# Variants of a nanobody against peptide deformylase

The target is a bacterial peptide deformylase.

Target sequence: MLGRIYIFGEPILRKKTKVVDKITQSEKQLFDEMLQVMHKASGVGLAANQVGIDKQLCVVCVGDKVLKLANPKIIKRKGCEIFEEGCLSLPETVVKVKRAKEIICQALNENNELIKFDAYGLLARAVQHEVDHLLGKMIIDYAPLWQKLALKKKLRILRDKK

Starting nanobody, numbered sequentially along the chain: EVQLVESGGGVVQPGGSLRLSCAASGFTEGSGIMYWYRQAAGIERELIASIMGSGTAYYVDSVKGRFTISRDNSENTMYLQMNSLRAEDTGLYYCATNDPERPQGFRVWGQGTLVTVSS

Predicted starting complex, target first:
């Protein structure tokens, strides 16, 4: 059972996670546990390193789609838009992030099948967000300096409450 | 603008049943996930169940087997069937969905419907 969501400043969030060779029962169970954690936090996506697991796994739920992805790689990007994003690892914080409007993503699914899919809108943004996490990137990397400084102060306060 | 209205709360004896409804209006495209939370006196709101647009549902352990979440996408309505009610189920029940502008970790709330389980 996964315990908690790691927050900004914790080292696992900055690691490039390890490629997964194949999906076993362990990874299938981890996907399901990650979905539970994501739902409890009212999220639309979650990467494995956000729950302390050093593997290239993520889950995304947008509309009727439930994506369980291993080794996701964005192979094509088209267009760009700037929208505000939140992050479960950056409590009560939003950052304006420029991302592609449309993507093609390649990944292993939970059945060890290599899949390739188009994504648009919120789905595209969510997948790009989770892929960033797996590479050790966070939305704060897109923020201006003043916001980074304000966030560091805010997160120091949150840690002191912990 | 998304608005959520809960109904179906009331007073019920232990072991009884209630069915809550959550009507959504102003709904546009978003995550499609809907949630039920409850708040007992002196406690923070806690998630009790969620349901995706596909109908896939998740429950916390304290309500598993007693509560059933469902949705009617054609009417934009979510339901919570509560059976075998206990005194500790007393509280204000809220429906919620992700904020369509900032869906990761931000919520839109209804006003709540009161459930009282009196011994």
């Amino acid at each position: 059972m996964l315990g908690r969501i790691y927050i900004f400043g914790e080292p696992i969030l900055r690691k490039k996670t390890k490629v997964v060779d194949k999906i076993t029962q362990s990874e299938k169970q981890l996907f399901d546990e990650m979905l539970q954690v994501m739902h409890k936090a009212s999220g639309v996506g979650l990467a494995a390193n956000q729950v302390g697991i050093d593997k290239q796994l993520c889950v995304v739920c947008v509309g009727d789609k439930v994506l369980k992805l291993a080794n996701p790689k964005i192979i094509k990007r088209k267009g760009c838009e700037i929208f505000e994003e939140g992050c479960l690892s950056l409590p009560e914080t939003v950052v304006k992030v420029k991302r592609a409007k449309e993507i093609i993503c390649q990944a292993l699914n939970e059945n060890n099948e290599l899949i390739k899919f188009d994504a648009y809108g919120l789905l595209a943004r969510a997948v790009q967000h989770e892929v960033d996490h797996l590479l050790g990137k966070m939305i704060i990397d897109y923020a201006p300096l003043w916001q980074k400084l304000a966030l560091k102060k805010k997160l120091r306060i949150l840690r002191d409450k912990k | 603008e998304v608005q959520l209205v809960e109904s179906g709360g009331g007073v019920v004896q232990p072991g009884g049943s209630l069915r809550l409804s959550c009507a959504a209006s102003g709904f546009t495209e978003g995550s499609g996930i809907m949630y039920w939370y409850r708040q007992a006196a002196g406690i923070e709101r806690e998630l009790i169940a969620s349901i995706m647009g596909s109908g896939t549902a998740y429950y916390v352990d304290s309500v598993k087997g007693r509560f059933t979440i469902s949705r009617d996408n054609s009417e934009n309505t979510m339901y919570l069937q509560m059976n075998s009610l206990r005194a500790e189920d007393t509280g204000l029940y809220y429906c919620a969905t992700n904020d369509p502008e900032r869906p990761q970790g931000f919520r839109v709330w209804g006003q709540g419907t009161l459930v009282t389980v009196s011994s």

All structures and binding effects described here are computed predictions, not experimental measurements.

## 1. S31Y and Q104Y

With S31Y and Q104Y applied, predicted binding is reduced. In the starting design, Ser31 of CDR1 makes a main-chain hydrogen bond with target Gly63. Gln104 of CDR3 lies against target Gly43, Gly86, Cys87 and Leu88 and hydrogen-bonds to the backbone of Val44 and Gly45. The mutant cannot be placed reliably on the target, perhaps because one or both rings are too bulky. The starting design remains the template for further mutation.

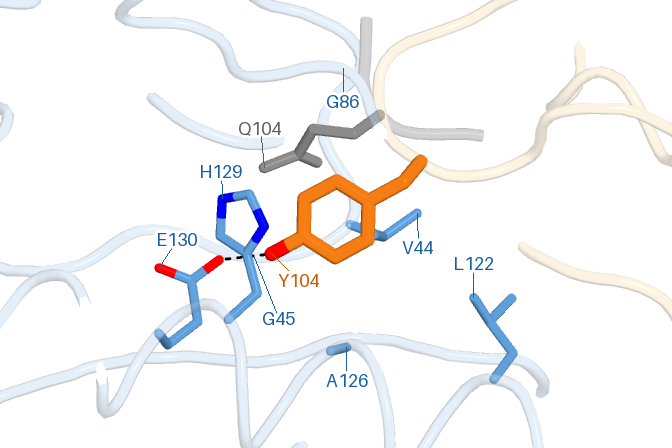
Q104Y among target residues including Val44, Gly45 and Gly86, with the old side chain in gray, the new in orange and the target in blue. Each close-up shows one of several predicted models, with close polar atoms joined by dashes; the text follows the consensus of the predictions, so the two can differ.

## 2. I33L and G105A

The predicted affinity of the I33L/G105A mutant falls behind the template's. Ile33 of CDR1 rests on target His39, and Gly105 of CDR3 shares a backbone hydrogen bond with target Ser42. No dependable binding mode emerges for the mutant. Shifted branching or the added methyl group may disturb a close fit, and neither mutation is kept.

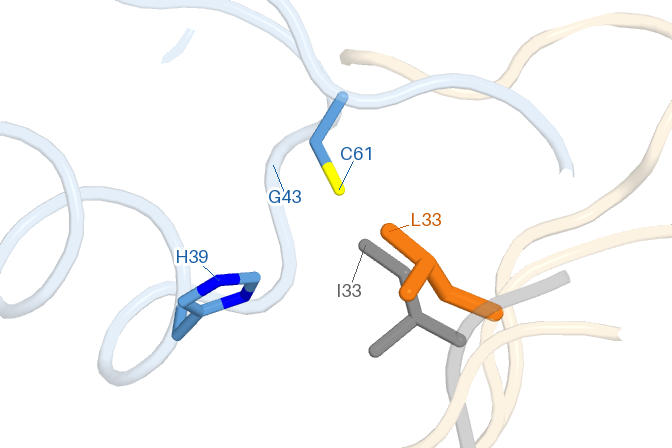
I33L with target His39, Gly43 and Cys61.

## 3. G53V

G53V is predicted to benefit binding. Gly53 of CDR2 only grazes target Gly63 and Asp64, whereas valine settles against Gly63, plausibly filling space beside this loop. Elsewhere, binder Gln104 gains contact with target Val44, and binder Gly105 loses its hydrogen bond to target Ser42. This mutant becomes the template.

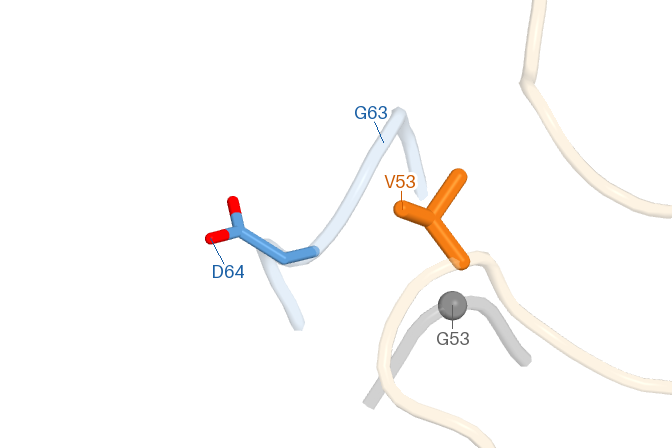
G53V with target Gly63 and Asp64.

## 4. Y35L and S54N

With Y35L and S54N applied, binding is expected to be roughly maintained. In CDR1, Tyr35 leans on target Ser42, while leucine merely brushes target His39. In CDR2, position 54 exchanges a marginal contact with target Asp64 for one with Val66.

Binder Gly30, Ser31 and Ile33 gain contacts with target Gly63, Cys61 and His39, respectively. However, framework Tyr37 loses its hydrogen bond to target Ser42, and CDR3 Arg102 its salt bridge to target Glu84. Gains and losses may cancel, and the template is unchanged.

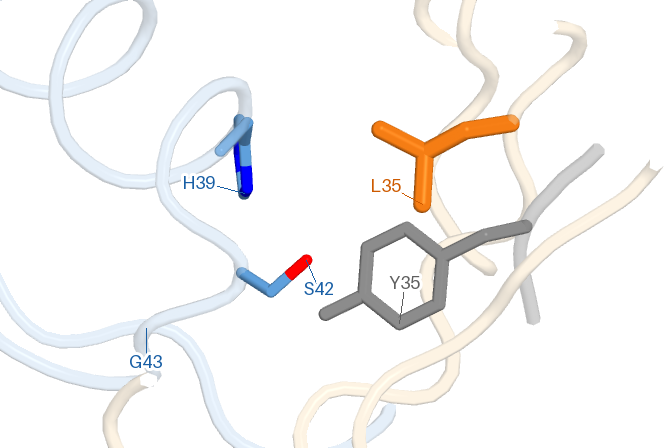
Y35L with target His39, Ser42 and Gly43.

## 5. Y35S and S54Q

Set against the template, the computed affinity of the Y35S/S54Q mutant comes out far behind. Its placement on the target is uncertain. Serine may be too small to replace the ring against target Ser42, although the longer side chain at binder position 54 could also be responsible. Both mutations are dropped.

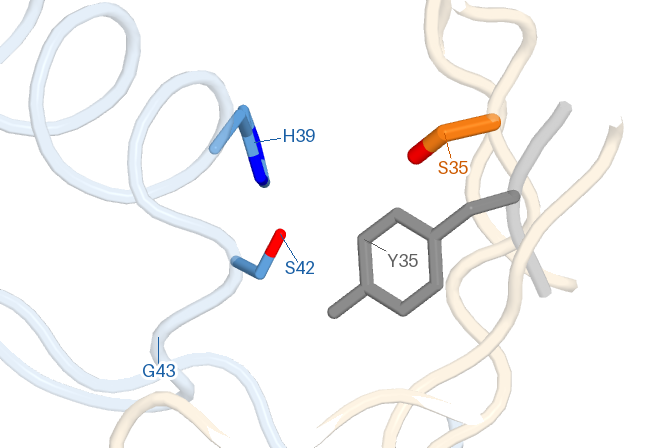
Y35S with target His39, Ser42 and Gly43.

## 6. G30D

Applied to this template, G30D is predicted to be strongly detrimental. Gly30 of CDR1 lies just within reach of target Val62 and Leu122, and the mutant yields no well-defined complex. A carboxylate may be hard to accommodate beside these nonpolar residues, at least as this template sits. Glycine stays.

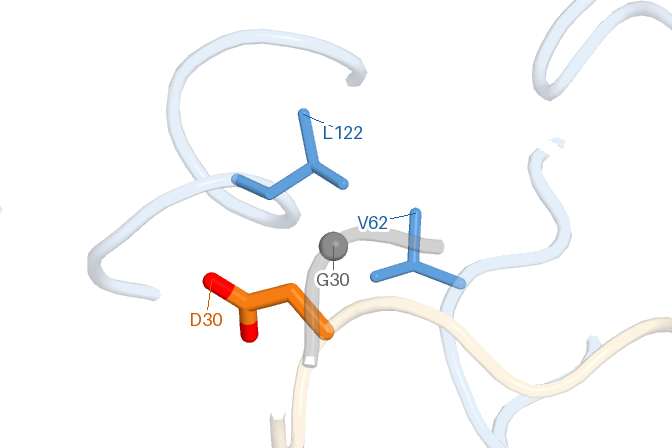
G30D with target Val62 and Leu122.

## 7. Y35W

With Y35W applied, modelled binding is sharply reduced. Binder Tyr35 fits against target Ser42, but the tryptophan mutant has no trustworthy orientation. Since leucine is tolerated in mutant 4, the likely problem is the bulk of the indole. Tyrosine is retained.

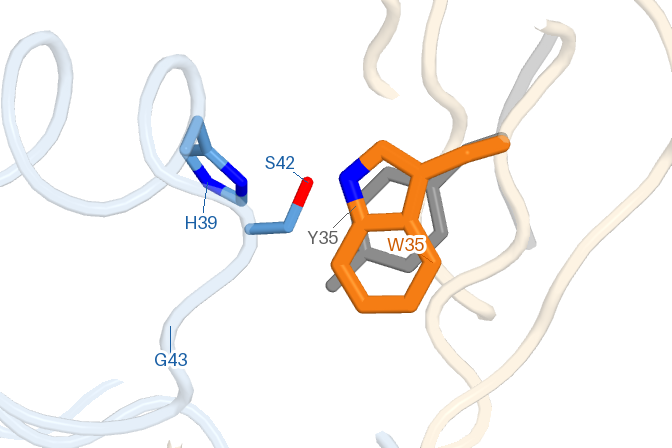
Y35W with target His39, Ser42 and Gly43.

## 8. N98Y

The predicted affinity of the N98Y mutant trails the template's by a wide margin. Asn98 of CDR3 hydrogen-bonds to the backbone of target Ser42. The mutant's contacts cannot be assigned, but a long, rigid phenol probably cannot reproduce the geometry of the short amide. The template stands.

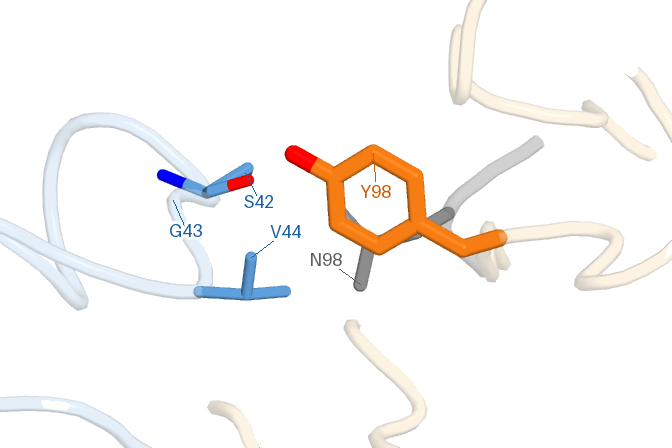
N98Y, laid onto the template's pose, with target Ser42, Gly43 and Val44.

## 9. R102Y and P103Y

Together, R102Y and P103Y are predicted to be beneficial. In CDR3, Tyr102 keeps the arginine's contacts with target Glu84 and Val94 but gives up the salt bridge. Pro103 rests only on target Leu122, whereas Tyr103 also reaches target Val44, Glu85, Arg125, Ala126 and His129. It hydrogen-bonds to target Glu130, and its backbone pairs with that of target Glu84 and Gly86.

Binder Gln104 trades its packing against target Gly86 and Cys87 for a main-chain hydrogen bond with Gly86. Binder Ser31 gains contact with target Val44, and binder Tyr35 a hydrogen bond to the backbone of target Ser42. Tyr103 appears to fill a pocket with both nonpolar and polar walls, though the gain cannot be assigned to either mutation alone. Both enter the template.

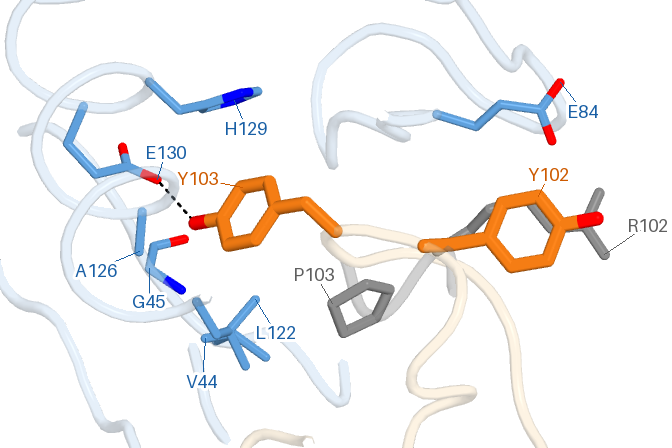
P103Y and R102Y among target residues including Val44, Glu84, Leu122, His129 and Glu130.

## 10. Y102F and Y103T

With Y102F and Y103T applied, predicted binding drops steeply, and no reliable complex is obtained. Phenylalanine removes only a hydroxyl from the ring facing target Glu84 and Val94. Threonine seems the likelier cause, being too short to fill the space Tyr103 occupies, but the two effects are not separated. Both tyrosines stay.

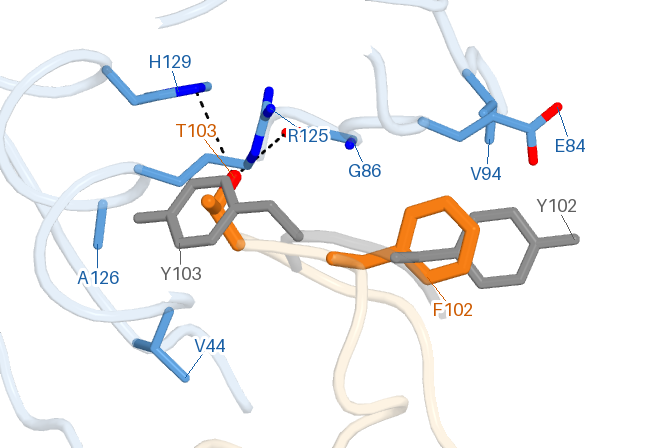
Y103T and Y102F among target residues including Glu84, Val94, Arg125 and His129.

## 11. G30D

Set against the present template, the computed affinity of the G30D mutant comes out about even. Where glycine skims the surface, Asp30 lies against target Leu122 and takes over the main-chain hydrogen bond to target Gly63 from binder Ser31. Binder Ile33 gains contacts with target His39 and Cys61, while Ser31 loses target Val44 and binder Tyr35 loses its hydrogen bond to target Ser42. The contrast with mutant 6 suggests that the altered CDR3 anchors the binder well enough for CDR1 to adjust. The mutation is not carried forward.

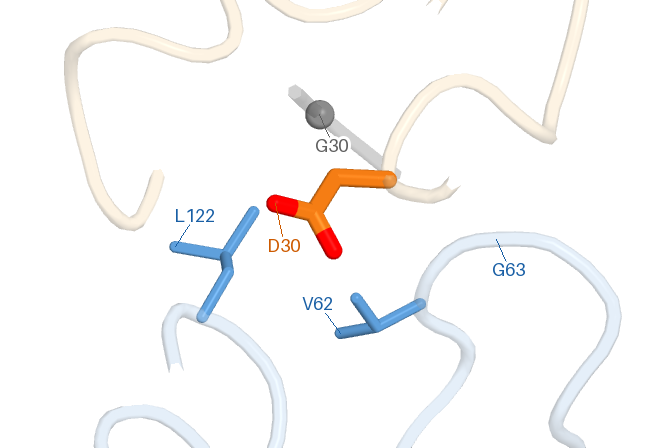
G30D with target Val62, Gly63 and Leu122.

## 12. S31F and F106V

The combination of S31F and F106V is predicted to be detrimental. Binder Ser31 touches target Val44 and hydrogen-bonds to Gly63, but Phe31 finds no lasting partner. In CDR3, Phe106 rests on target Val94, which the shorter valine scarcely reaches. Met52 and Tyr58 of CDR2 also lose contact with target His39 and Lys40, respectively. Either mutation may contribute, and neither is kept.

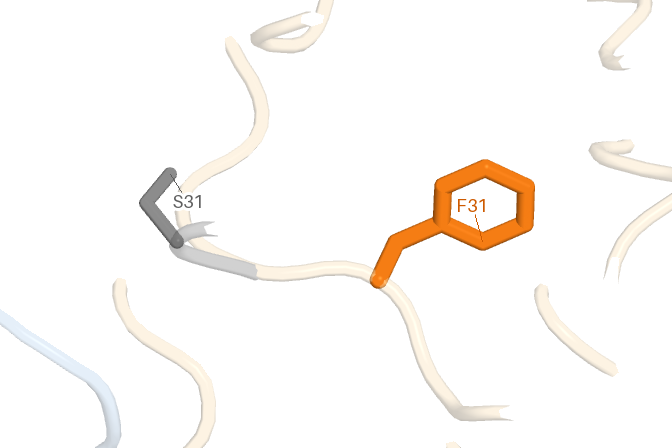
S31F, with the template laid onto the mutant's pose and no target residue near enough to draw.

## 13. Y103H

With Y103H applied, binding is expected to be greatly reduced, and the mutant finds no convincing position on the target. Histidine is smaller and more polar than tyrosine, so it probably cannot both cover target Leu122 and Ala126 and reach Glu130. Aromatic character alone appears insufficient, and the template keeps Tyr103.

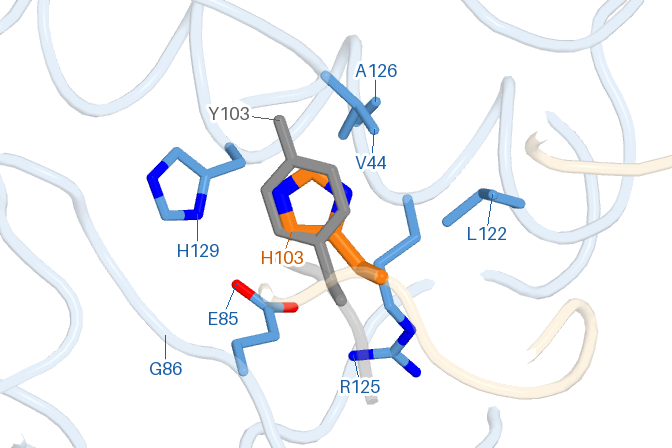
Y103H among target residues including Val44, Leu122, Ala126 and His129.

## 14. R107L

The predicted affinity of the R107L mutant comes out far ahead of the template's. At this CDR3 position, arginine and leucine both lie against target Ser42, so the contacts do not explain the gain. Leucine may cost less to desolvate and hold still than a flexible, charged side chain. This mutant becomes the template.

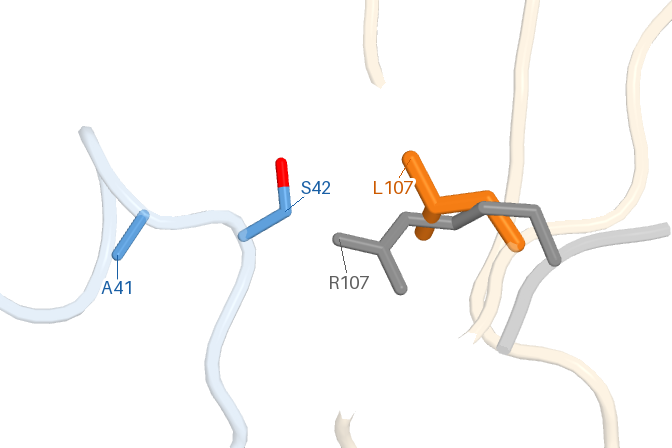
R107L with target Ala41 and Ser42.

## 15. V53E

Applied to this template, V53E is predicted to be essentially neutral. Glutamate sits against target Gly63 as valine does. Taken with mutant 3, this suggests that having a side chain at binder position 53 matters more than its polarity. Valine is retained.

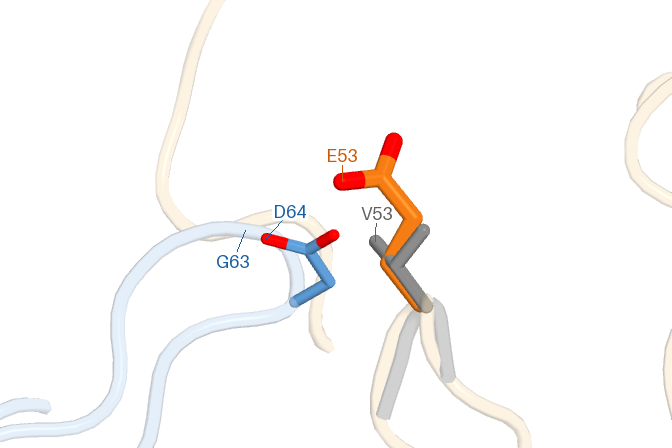
V53E with target Gly63 and Asp64.

## What the target asks of a binder

The best design of the series carries G53V, R102Y, P103Y and R107L and is predicted to bind far better than the starting nanobody.

Its sequence: EVQLVESGGGVVQPGGSLRLSCAASGFTEGSGIMYWYRQAAGIERELIASIMVSGTAYYVDSVKGRFTISRDNSENTMYLQMNSLRAEDTGLYYCATNDPEYYQGFLVWGQGTLVTVSS

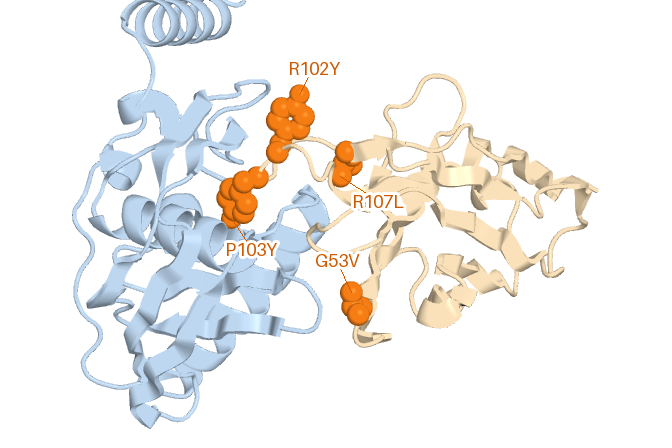
The whole final complex, with the target in pale blue, the binder in pale orange and the side chains that differ from the start as orange spheres.

The predictions favor an interface centered on CDR3. Binder Tyr103 lies along the target helix bearing Leu122, Ala126 and His129 and hydrogen-bonds to Glu130. Rings at binder positions 102 and 106 cover target Val94, while the amides Asn98 and Gln104 engage the backbone of the target's Ser42–Gly45 segment. At binder position 107, leucine is much preferred to arginine.

Around this center, the favored binder sets Tyr35 and Tyr37 against target Ser42, Met52 and Tyr58 against target His39, and Ser31 against target Gly63. Valine and glutamate serve about equally at binder position 53.

The predictions disfavor tryptophan at binder position 35, tyrosine at 98 and histidine at 103, and they tolerate aspartate at 30 only with the two CDR3 tyrosines present. Paired mutations also argue, less firmly, against large rings at 31 and 104, short side chains at 35, 103 and 106, and the I33L/G105A combination.